Scientist: The target is a Paraburkholderia polyketide cyclase / dehydrase and lipid transport protein.

Target sequence: MVSLYREVPLETDAASAWETLRDSRNLARVFAGVLTDVRVEGDLRTVTFANGSVIEERIVAVDDAHMRVAYAVRGPNFEQHAASMQIVDESGGRCRLVWISDFLPDDRRAMVEPLMDAGCAAAARNLGR

Starting nanobody, numbered sequentially: QVQLQESGGGLVQPGGSLRLSCIASGRTSSIYQMGWFRQVPGKERTFVSGILWYRDTPYYVNSVKGRFTISRDRAKNTVYLQMNSLKPEDTAVYYCAATDLPFGPLYWGQGTQVTVSS

Here is the predicted structure of the unmutated complex.
């Protein structure tokens, strides 16, 4: 069982960060340098990485009250996957991103963890400008 | 573990068409994605098009959208790249690639030359 947890300080206010994050069409901009494209069809988003890898994700919930998007990776690479990104308001016109990814089987950590770390760096650069 | 064999490259005039094929053999039951990369001498291989094996979801880089079509034949473990409206800038060695995991090791074919020249 793997549960990955990351926090990313953001140099923007929570409302602005959330308006960007809640719309999957913005993901390629938020994660520029990691993602090269995002395609949205209903509650399914397809993300393409610079190396040509493609992952499909189902949006499970967009929770405006808690500024949280929950999603799950589809397809045969996970027995189970659940993840969320949440904006947490902080004083001084700043916020942080809380990113959680829970999955089976455990050996998928080698794939997911470096992507999350790169994504954290990309989000810190691009989210909330 | 997975062996890939490309075919279909050649010389074609601008505006022409070619169809590339790639046959996968060996341990093909775990294939997650297959696709095509291309390489110009002195540069790194770049992604062109891919298809998710568990469903018919094709993907293309912007420079080939509307001109190239990727498809597959599951019974033959074969992926195709139909290349229409070819331009001189499409000239490259085209490599078939497969992986059983996103970001996992890529299995490569030998490459097939595509030359678009008058």
């Amino acid at each position: 069982m793997v549960s990955l947890y990351r926090e990313v300080p953001l140099e923007t206010d929570a409302a602005s960060a959330w308006e960007t994050l809640r719309d999957s069409r913005n993901l390629a901009r938020v994660f520029a340098g990691v993602l090269t494209d995002v395609r949205v069809e209903g509650d399914l988003r397809t993300v393409t990485f610079a190396n040509g890898s493609v992952i499909e994700e189902r949006i499970v919930a967009v929770d405006d009250a808690h500024m949280r998007v929950a999603y799950a990776v589809r397809g045969p690479n996970f027995e189970q996957h659940a993840a969320s990104m949440q904006i947490v308001d902080e004083s001084g016109g700043r916020c942080r991103l809380v990113w959680i990814s829970d999955f089976l089987p455990d050996d998928r950590r080698a794939m997911v963890e470096p992507l999350m770390d790169a994504g954290c760096a990309a989000a810190a650069r691009n989210l909330g400008r | 573990q997975v062996q890939l064999q490309e075919s279909g490259g050649g010389l074609v005039q601008p505006g022409g068409s070619l169809r590339l094929s790639c046959i996968a053999s060996g341990r093909t039951s775990s294939i997650y994605q297959m696709g095509w990369f291309r390489q110009v001498p002195g540069k790194e291989r770049t992604f062109v098009s891919g298809i998710l094996w568990y469903r018919d979801t094709p993907y293309y880089v912007n420079s080939v959208k509307g001109r190239f079509t990727i498809s597959r034949d599951r019974a033959k473990n074969t992926v195709y790249l139909q290349m229409n409206s070819l331009k001189p800038e499409d000239t490259a060695v085209y490599y078939c690639a497969a992986t059983d995991l996103p970001f996992g090791p890529l299995y490569w074919g030998q490459g097939t030359q595509v030359t678009v020249s008058s």

Colleague: All structures and binding effects here are computed predictions, not measurements.

Scientist: The binder's Gln33 hydrogen-bonds to the target backbone at Gly52 and Val54, and its Leu52 rests on target Val54 and Glu56. Which binds more tightly, Gln33Ser+Leu52Val or the start?

Colleague: The start is predicted to, so it remains the working design. The variant has no reliable pose. Shorter side chains may fall short of the target, but neither swap can be singled out.

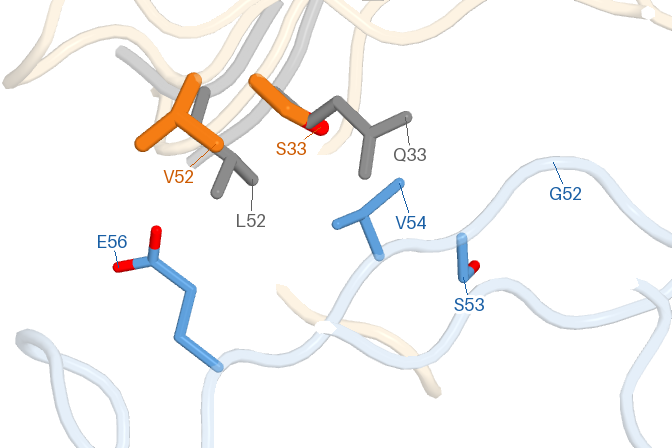
Gln33Ser+Leu52Val overlaid on the earlier pose near target Gly52, Val54 and Glu56, with old side chains gray, new ones orange and target residues blue. These views use one predicted model apiece and draw its polar contacts as dashes; the text follows the consensus of the predictions, so the two can differ.

Scientist: The binder's Tyr32 hydrogen-bonds to the target's Val54 backbone and lies against its Pro76 and Asn77. What's the verdict on Tyr32Phe?

Colleague: Unfavourable, with weaker predicted binding. This design cannot be placed with confidence, though the missing hydroxyl is a plausible cause.

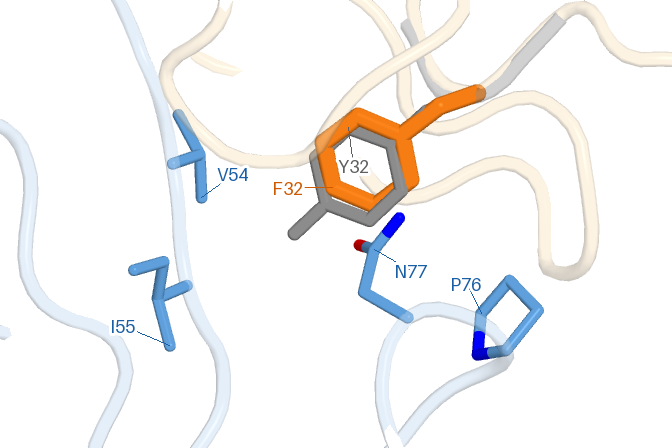
Tyr32Phe overlaid on the earlier pose near target Val54, Pro76 and Asn77.

Scientist: Thr57, in the binder's CDR2 loop, only grazes target Arg39 and Glu56. What is the expected effect of Thr57Asn?

Colleague: It is expected to enhance binding greatly, and joins the working design. Asn57 hydrogen-bonds to target Arg39, Thr46 and Glu56. An amide both donates and accepts hydrogen bonds, which probably suits this patch of mixed charge.

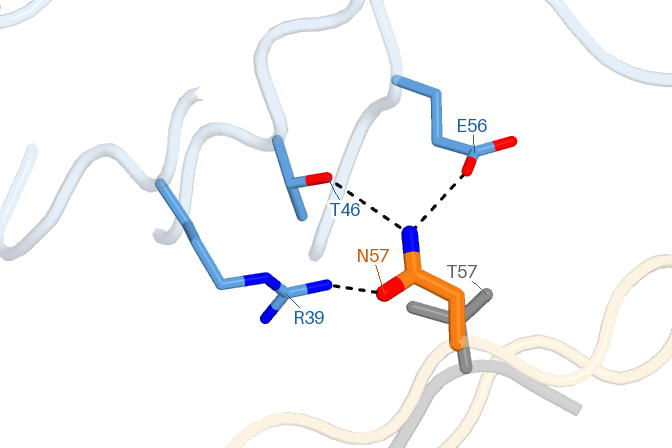
Thr57Asn beside target Arg39, Thr46 and Glu56.

Scientist: Leu101, in the binder's CDR3, contacts target Asn77 and Arg108. Does Leu101Ile or the working design bind more tightly?

Colleague: Leu101Ile, by prediction, so it carries forward. Isoleucine keeps both partners and adds target Met111. Branching nearer the backbone may fit it better against that helix.

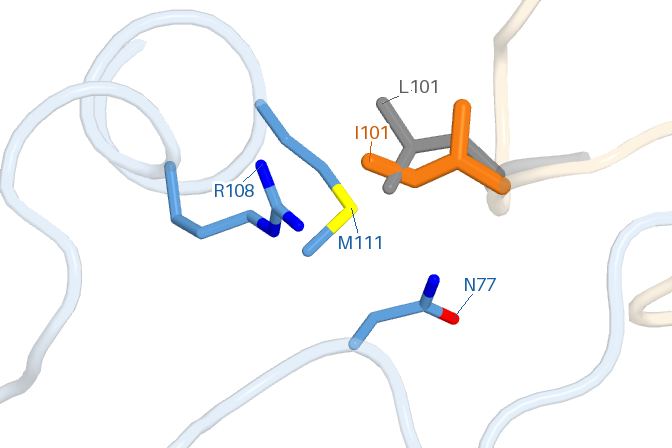
Leu101Ile with target Asn77, Arg108 and Met111.

Scientist: What's the verdict on Asn57Gln, given the asparagine's bonds to target Arg39, Thr46 and Glu56?

Colleague: Much weaker predicted binding. Gln57 merely brushes target Arg39 and Glu56, and the binder's Pro58 loses its backbone bond to that arginine. The extra methylene probably pushes the amide out of register.

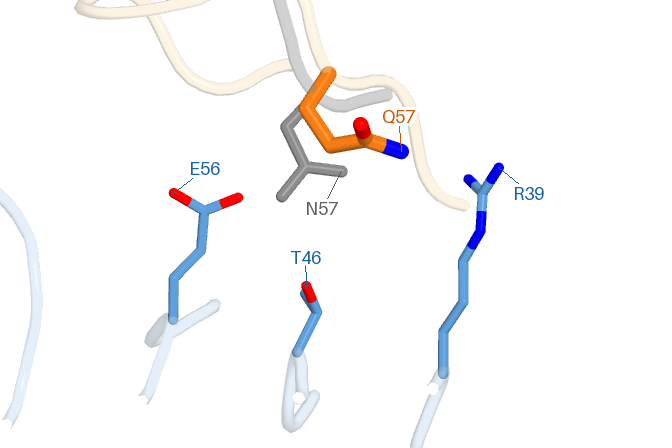
Asn57Gln beside target Arg39, Thr46 and Glu56.

Scientist: Phe103, in CDR3, nestles among target Phe49, Asn51, Ser53 and Leu115, with a backbone bond to that serine. What should Phe103Trp do?

Colleague: It is expected to diminish binding sharply. Tryptophan keeps the backbone bond and reaches target Met111, but gives up packing against Asn51 and Ser53. The binder's Ile101 also leaves target Asn77 and Arg108, suggesting that the larger ring displaces the loop.

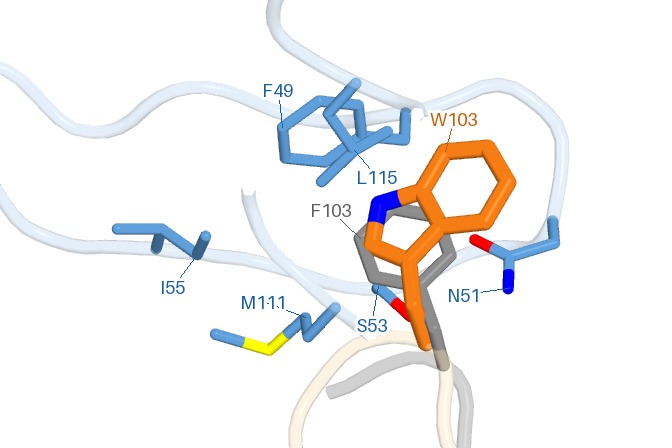
Phe103Trp among target Phe49, Asn51, Ser53, Met111 and Leu115.

Scientist: Tyr59, in CDR2, lies across target Asp37, Thr48 and Val54. Which binds more tightly, Tyr59Arg or the working design?

Colleague: The working design, by a wide predicted margin. Arg59 forms a salt bridge with target Asp37 and a hydrogen bond with Thr48, but sits near the target's Arg39. The binder's Lys65 also loses its own bridge to that aspartate. Repulsion and the lost bridge may outweigh the gains.

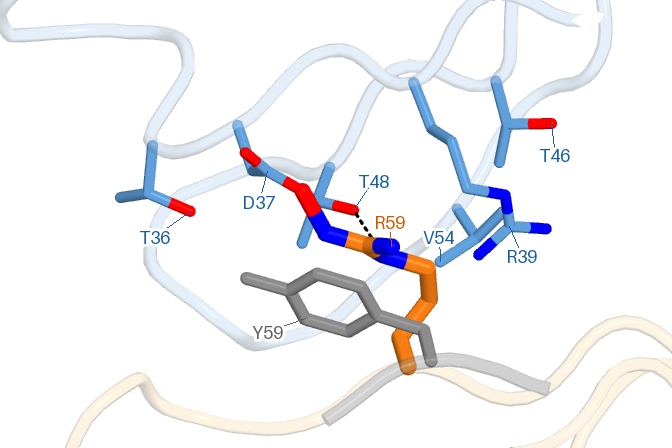
Tyr59Arg with target Asp37, Arg39, Thr48 and Val54.

Scientist: And the verdict on Asn57Ser, replacing the amide that links target Arg39, Thr46 and Glu56?

Colleague: Unfavourable: computed binding weakens. Serine bonds only to target Arg39, and the bridge from binder Lys65 to target Asp37 disappears. Serine seems too short to span the patch.

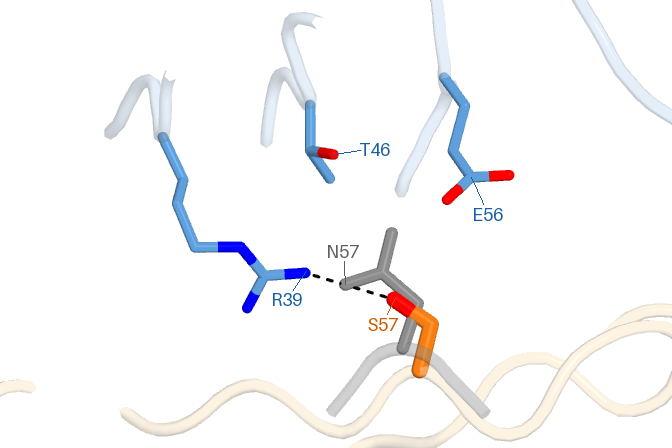
Asn57Ser beside target Arg39, Thr46 and Glu56.

Scientist: The binder's Tyr59 covers target Asp37, Thr48 and Val54, while its Ile101 meets target Asn77, Arg108 and Met111. What is expected from Tyr59Gly+Ile101Asp?

Colleague: Binding is expected to fall steeply. Gly59 scarcely reaches target Thr48, and Asp101 trades its packing for a salt bridge with target Arg108. The binder's Phe103 also loses its backbone bond to target Ser53. Lost packing probably matters, but the two swaps' effects cannot be separated.

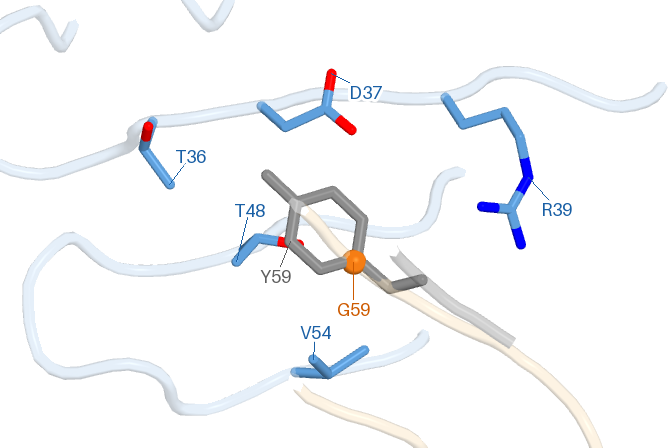
Tyr59Gly with target Asp37, Thr48 and Val54.

Scientist: Compare Tyr32His with the working design, whose tyrosine bonds to target Val54 and leans on Pro76 and Asn77. Which binds more tightly?

Colleague: The predictions strongly favour the working design. Histidine keeps the backbone bond and adds a hydrogen bond to target Asn77, but loses the ring packing. Hydrogen bonding alone appears insufficient here.

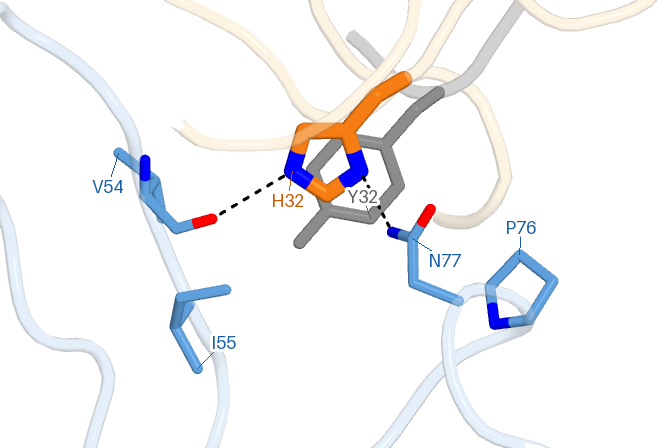
Tyr32His near target Val54, Pro76 and Asn77.

Scientist: What's the verdict on Leu52Met+Ile101Arg? The leucine touches target Val54 and Glu56, and the isoleucine touches target Asn77, Arg108 and Met111.

Colleague: Strongly unfavourable for predicted binding. Met52 adds contact with target Ile55, but Arg101 only skims target Asn77, and the binder's Tyr59 loses some packing. Arginine may be a poor substitute for a compact hydrophobic residue, though either swap could be responsible.

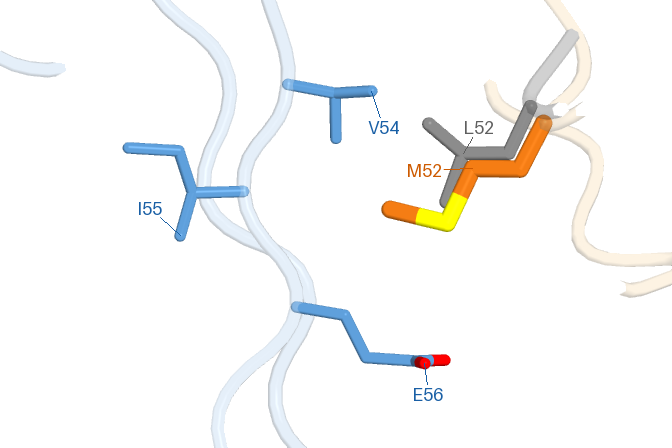
Leu52Met against target Val54, Ile55 and Glu56.

Scientist: What is the expected effect of Leu52Phe alone, at that same contact with target Val54 and Glu56?

Colleague: It is expected to diminish binding greatly. A rigid ring might crowd the target strand, but there is no dependable pose to show this.

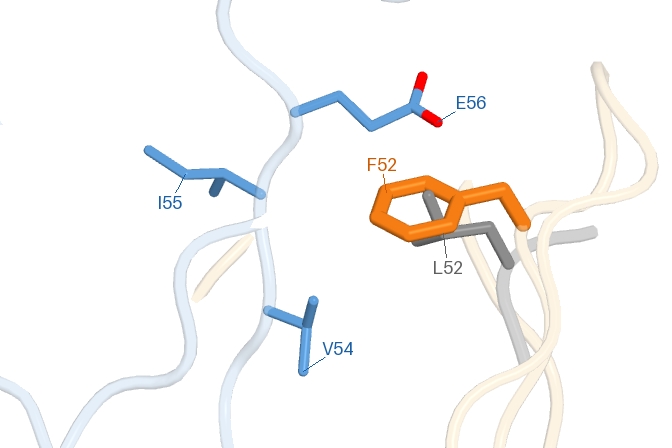
Leu52Phe with target Val54, Ile55 and Glu56.

Scientist: Gln33, in CDR1, bonds to the target backbone at Gly52 and Val54 and rests against that valine. Does Gln33Leu or the working design bind more tightly?

Colleague: The working design, as modelled. Leucine hardly meets target Val54, and its side chain cannot form hydrogen bonds, which likely explains the loss.

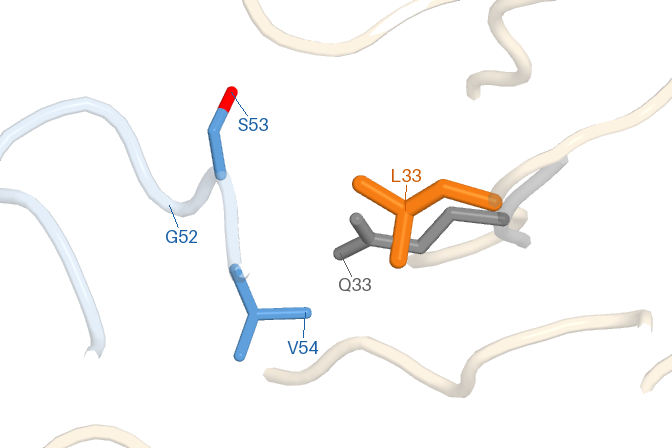
Gln33Leu near target Gly52, Ser53 and Val54.

Scientist: The binder's Tyr32 still engages target Val54, Pro76 and Asn77. What's the verdict on Tyr32Phe, now with Asn57 and Ile101 in the binder?

Colleague: Much weaker predicted binding. The ring still lies against target Pro76 and Asn77, but the bond to the Val54 backbone is gone. Together with the histidine design, this suggests the position needs both packing and hydrogen bonding.

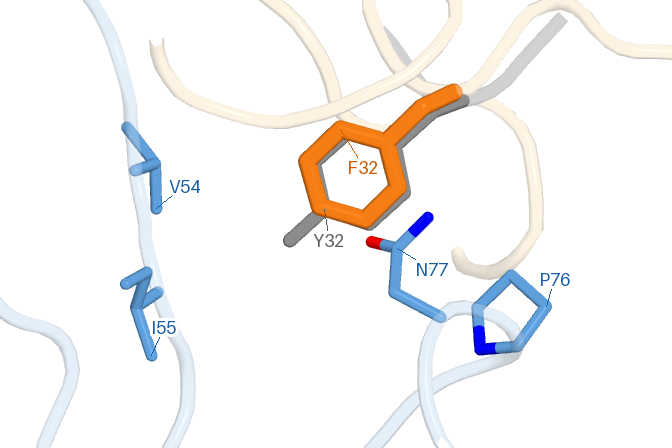
Tyr32Phe near target Val54, Pro76 and Asn77.

Scientist: The binder's Arg55 forms a salt bridge with target Glu56 but sits close to target Arg74. Its Tyr59 covers target Asp37, Thr48 and Val54. What should Arg55Ser+Tyr59Thr do?

Colleague: The pair is expected to enhance binding, and both swaps carry forward. Ser55 hydrogen-bonds to target Glu56, against which the binder's Tyr54 and Asn57 now pack. Thr59 touches only target Val54. Relieving repulsion from target Arg74 may help, but neither swap is tested alone.

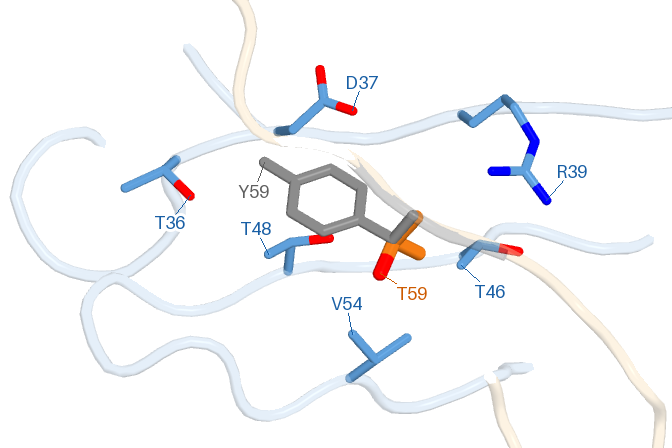
Tyr59Thr with target Asp37, Thr48 and Val54.

Scientist: With that threonine resting on target Val54, which binds more tightly, Thr59Gln or the working design?

Colleague: The working design is predicted to. Gln59 still touches target Val54, but the binder's Gln33 loses its bond and packing there, so the cost may be indirect.

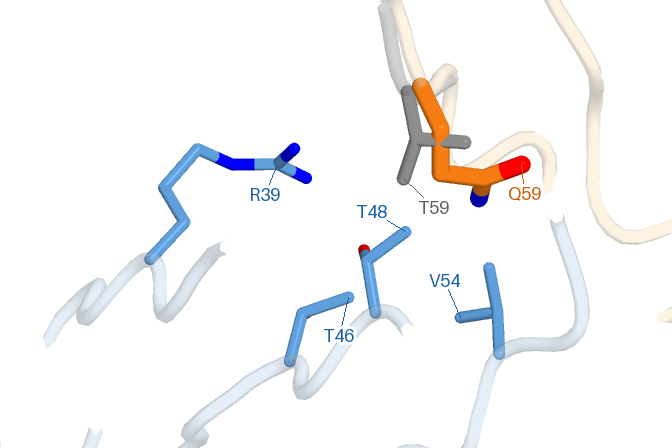
Thr59Gln near target Arg39, Thr48 and Val54.

Scientist: Which design is best overall?

Colleague: The one carrying Arg55Ser+Thr57Asn+Tyr59Thr+Leu101Ile. It is predicted to bind far better than the start, with a confidently modelled interface.

Its sequence: QVQLQESGGGLVQPGGSLRLSCIASGRTSSIYQMGWFRQVPGKERTFVSGILWYSDNPTYVNSVKGRFTISRDRAKNTVYLQMNSLKPEDTAVYYCAATDIPFGPLYWGQGTQVTVSS

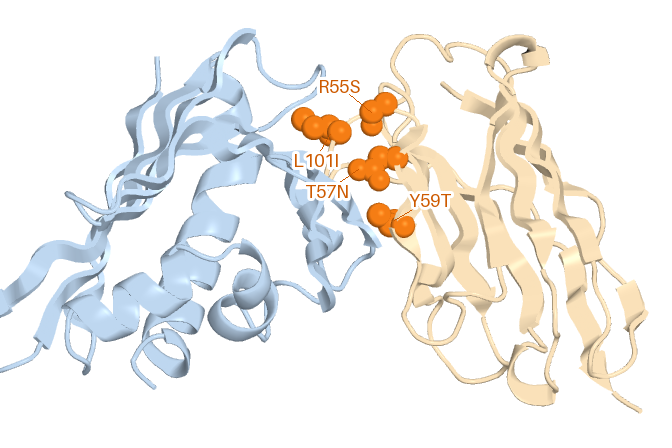
The final complex, with the target pale blue, the binder pale orange and side chains that differ from the start as orange spheres.

Scientist: So what does this target want from a binder?

Colleague: The predictions favour hydrogen bonds along the target strand from Gly52 to Glu56, flanked by snug packing. In the binder, that means tyrosine at 32 for its ring and hydroxyl, glutamine at 33 to reach the target backbone, and asparagine at 57 to link target Arg39, Thr46 and Glu56.

For packing, they favour leucine at 52, isoleucine at 101 and phenylalanine at 103, although the isoleucine's contact with target Met111 is absent from the final model. Serine at 55 and threonine at 59 are favoured as a pair.

They argue against bulkier aromatic residues at 52 or 103, a longer or shorter side chain at 57, and probably positive charge beside the target's arginines. A new salt bridge is no guarantee either, when it comes at the expense of existing contacts.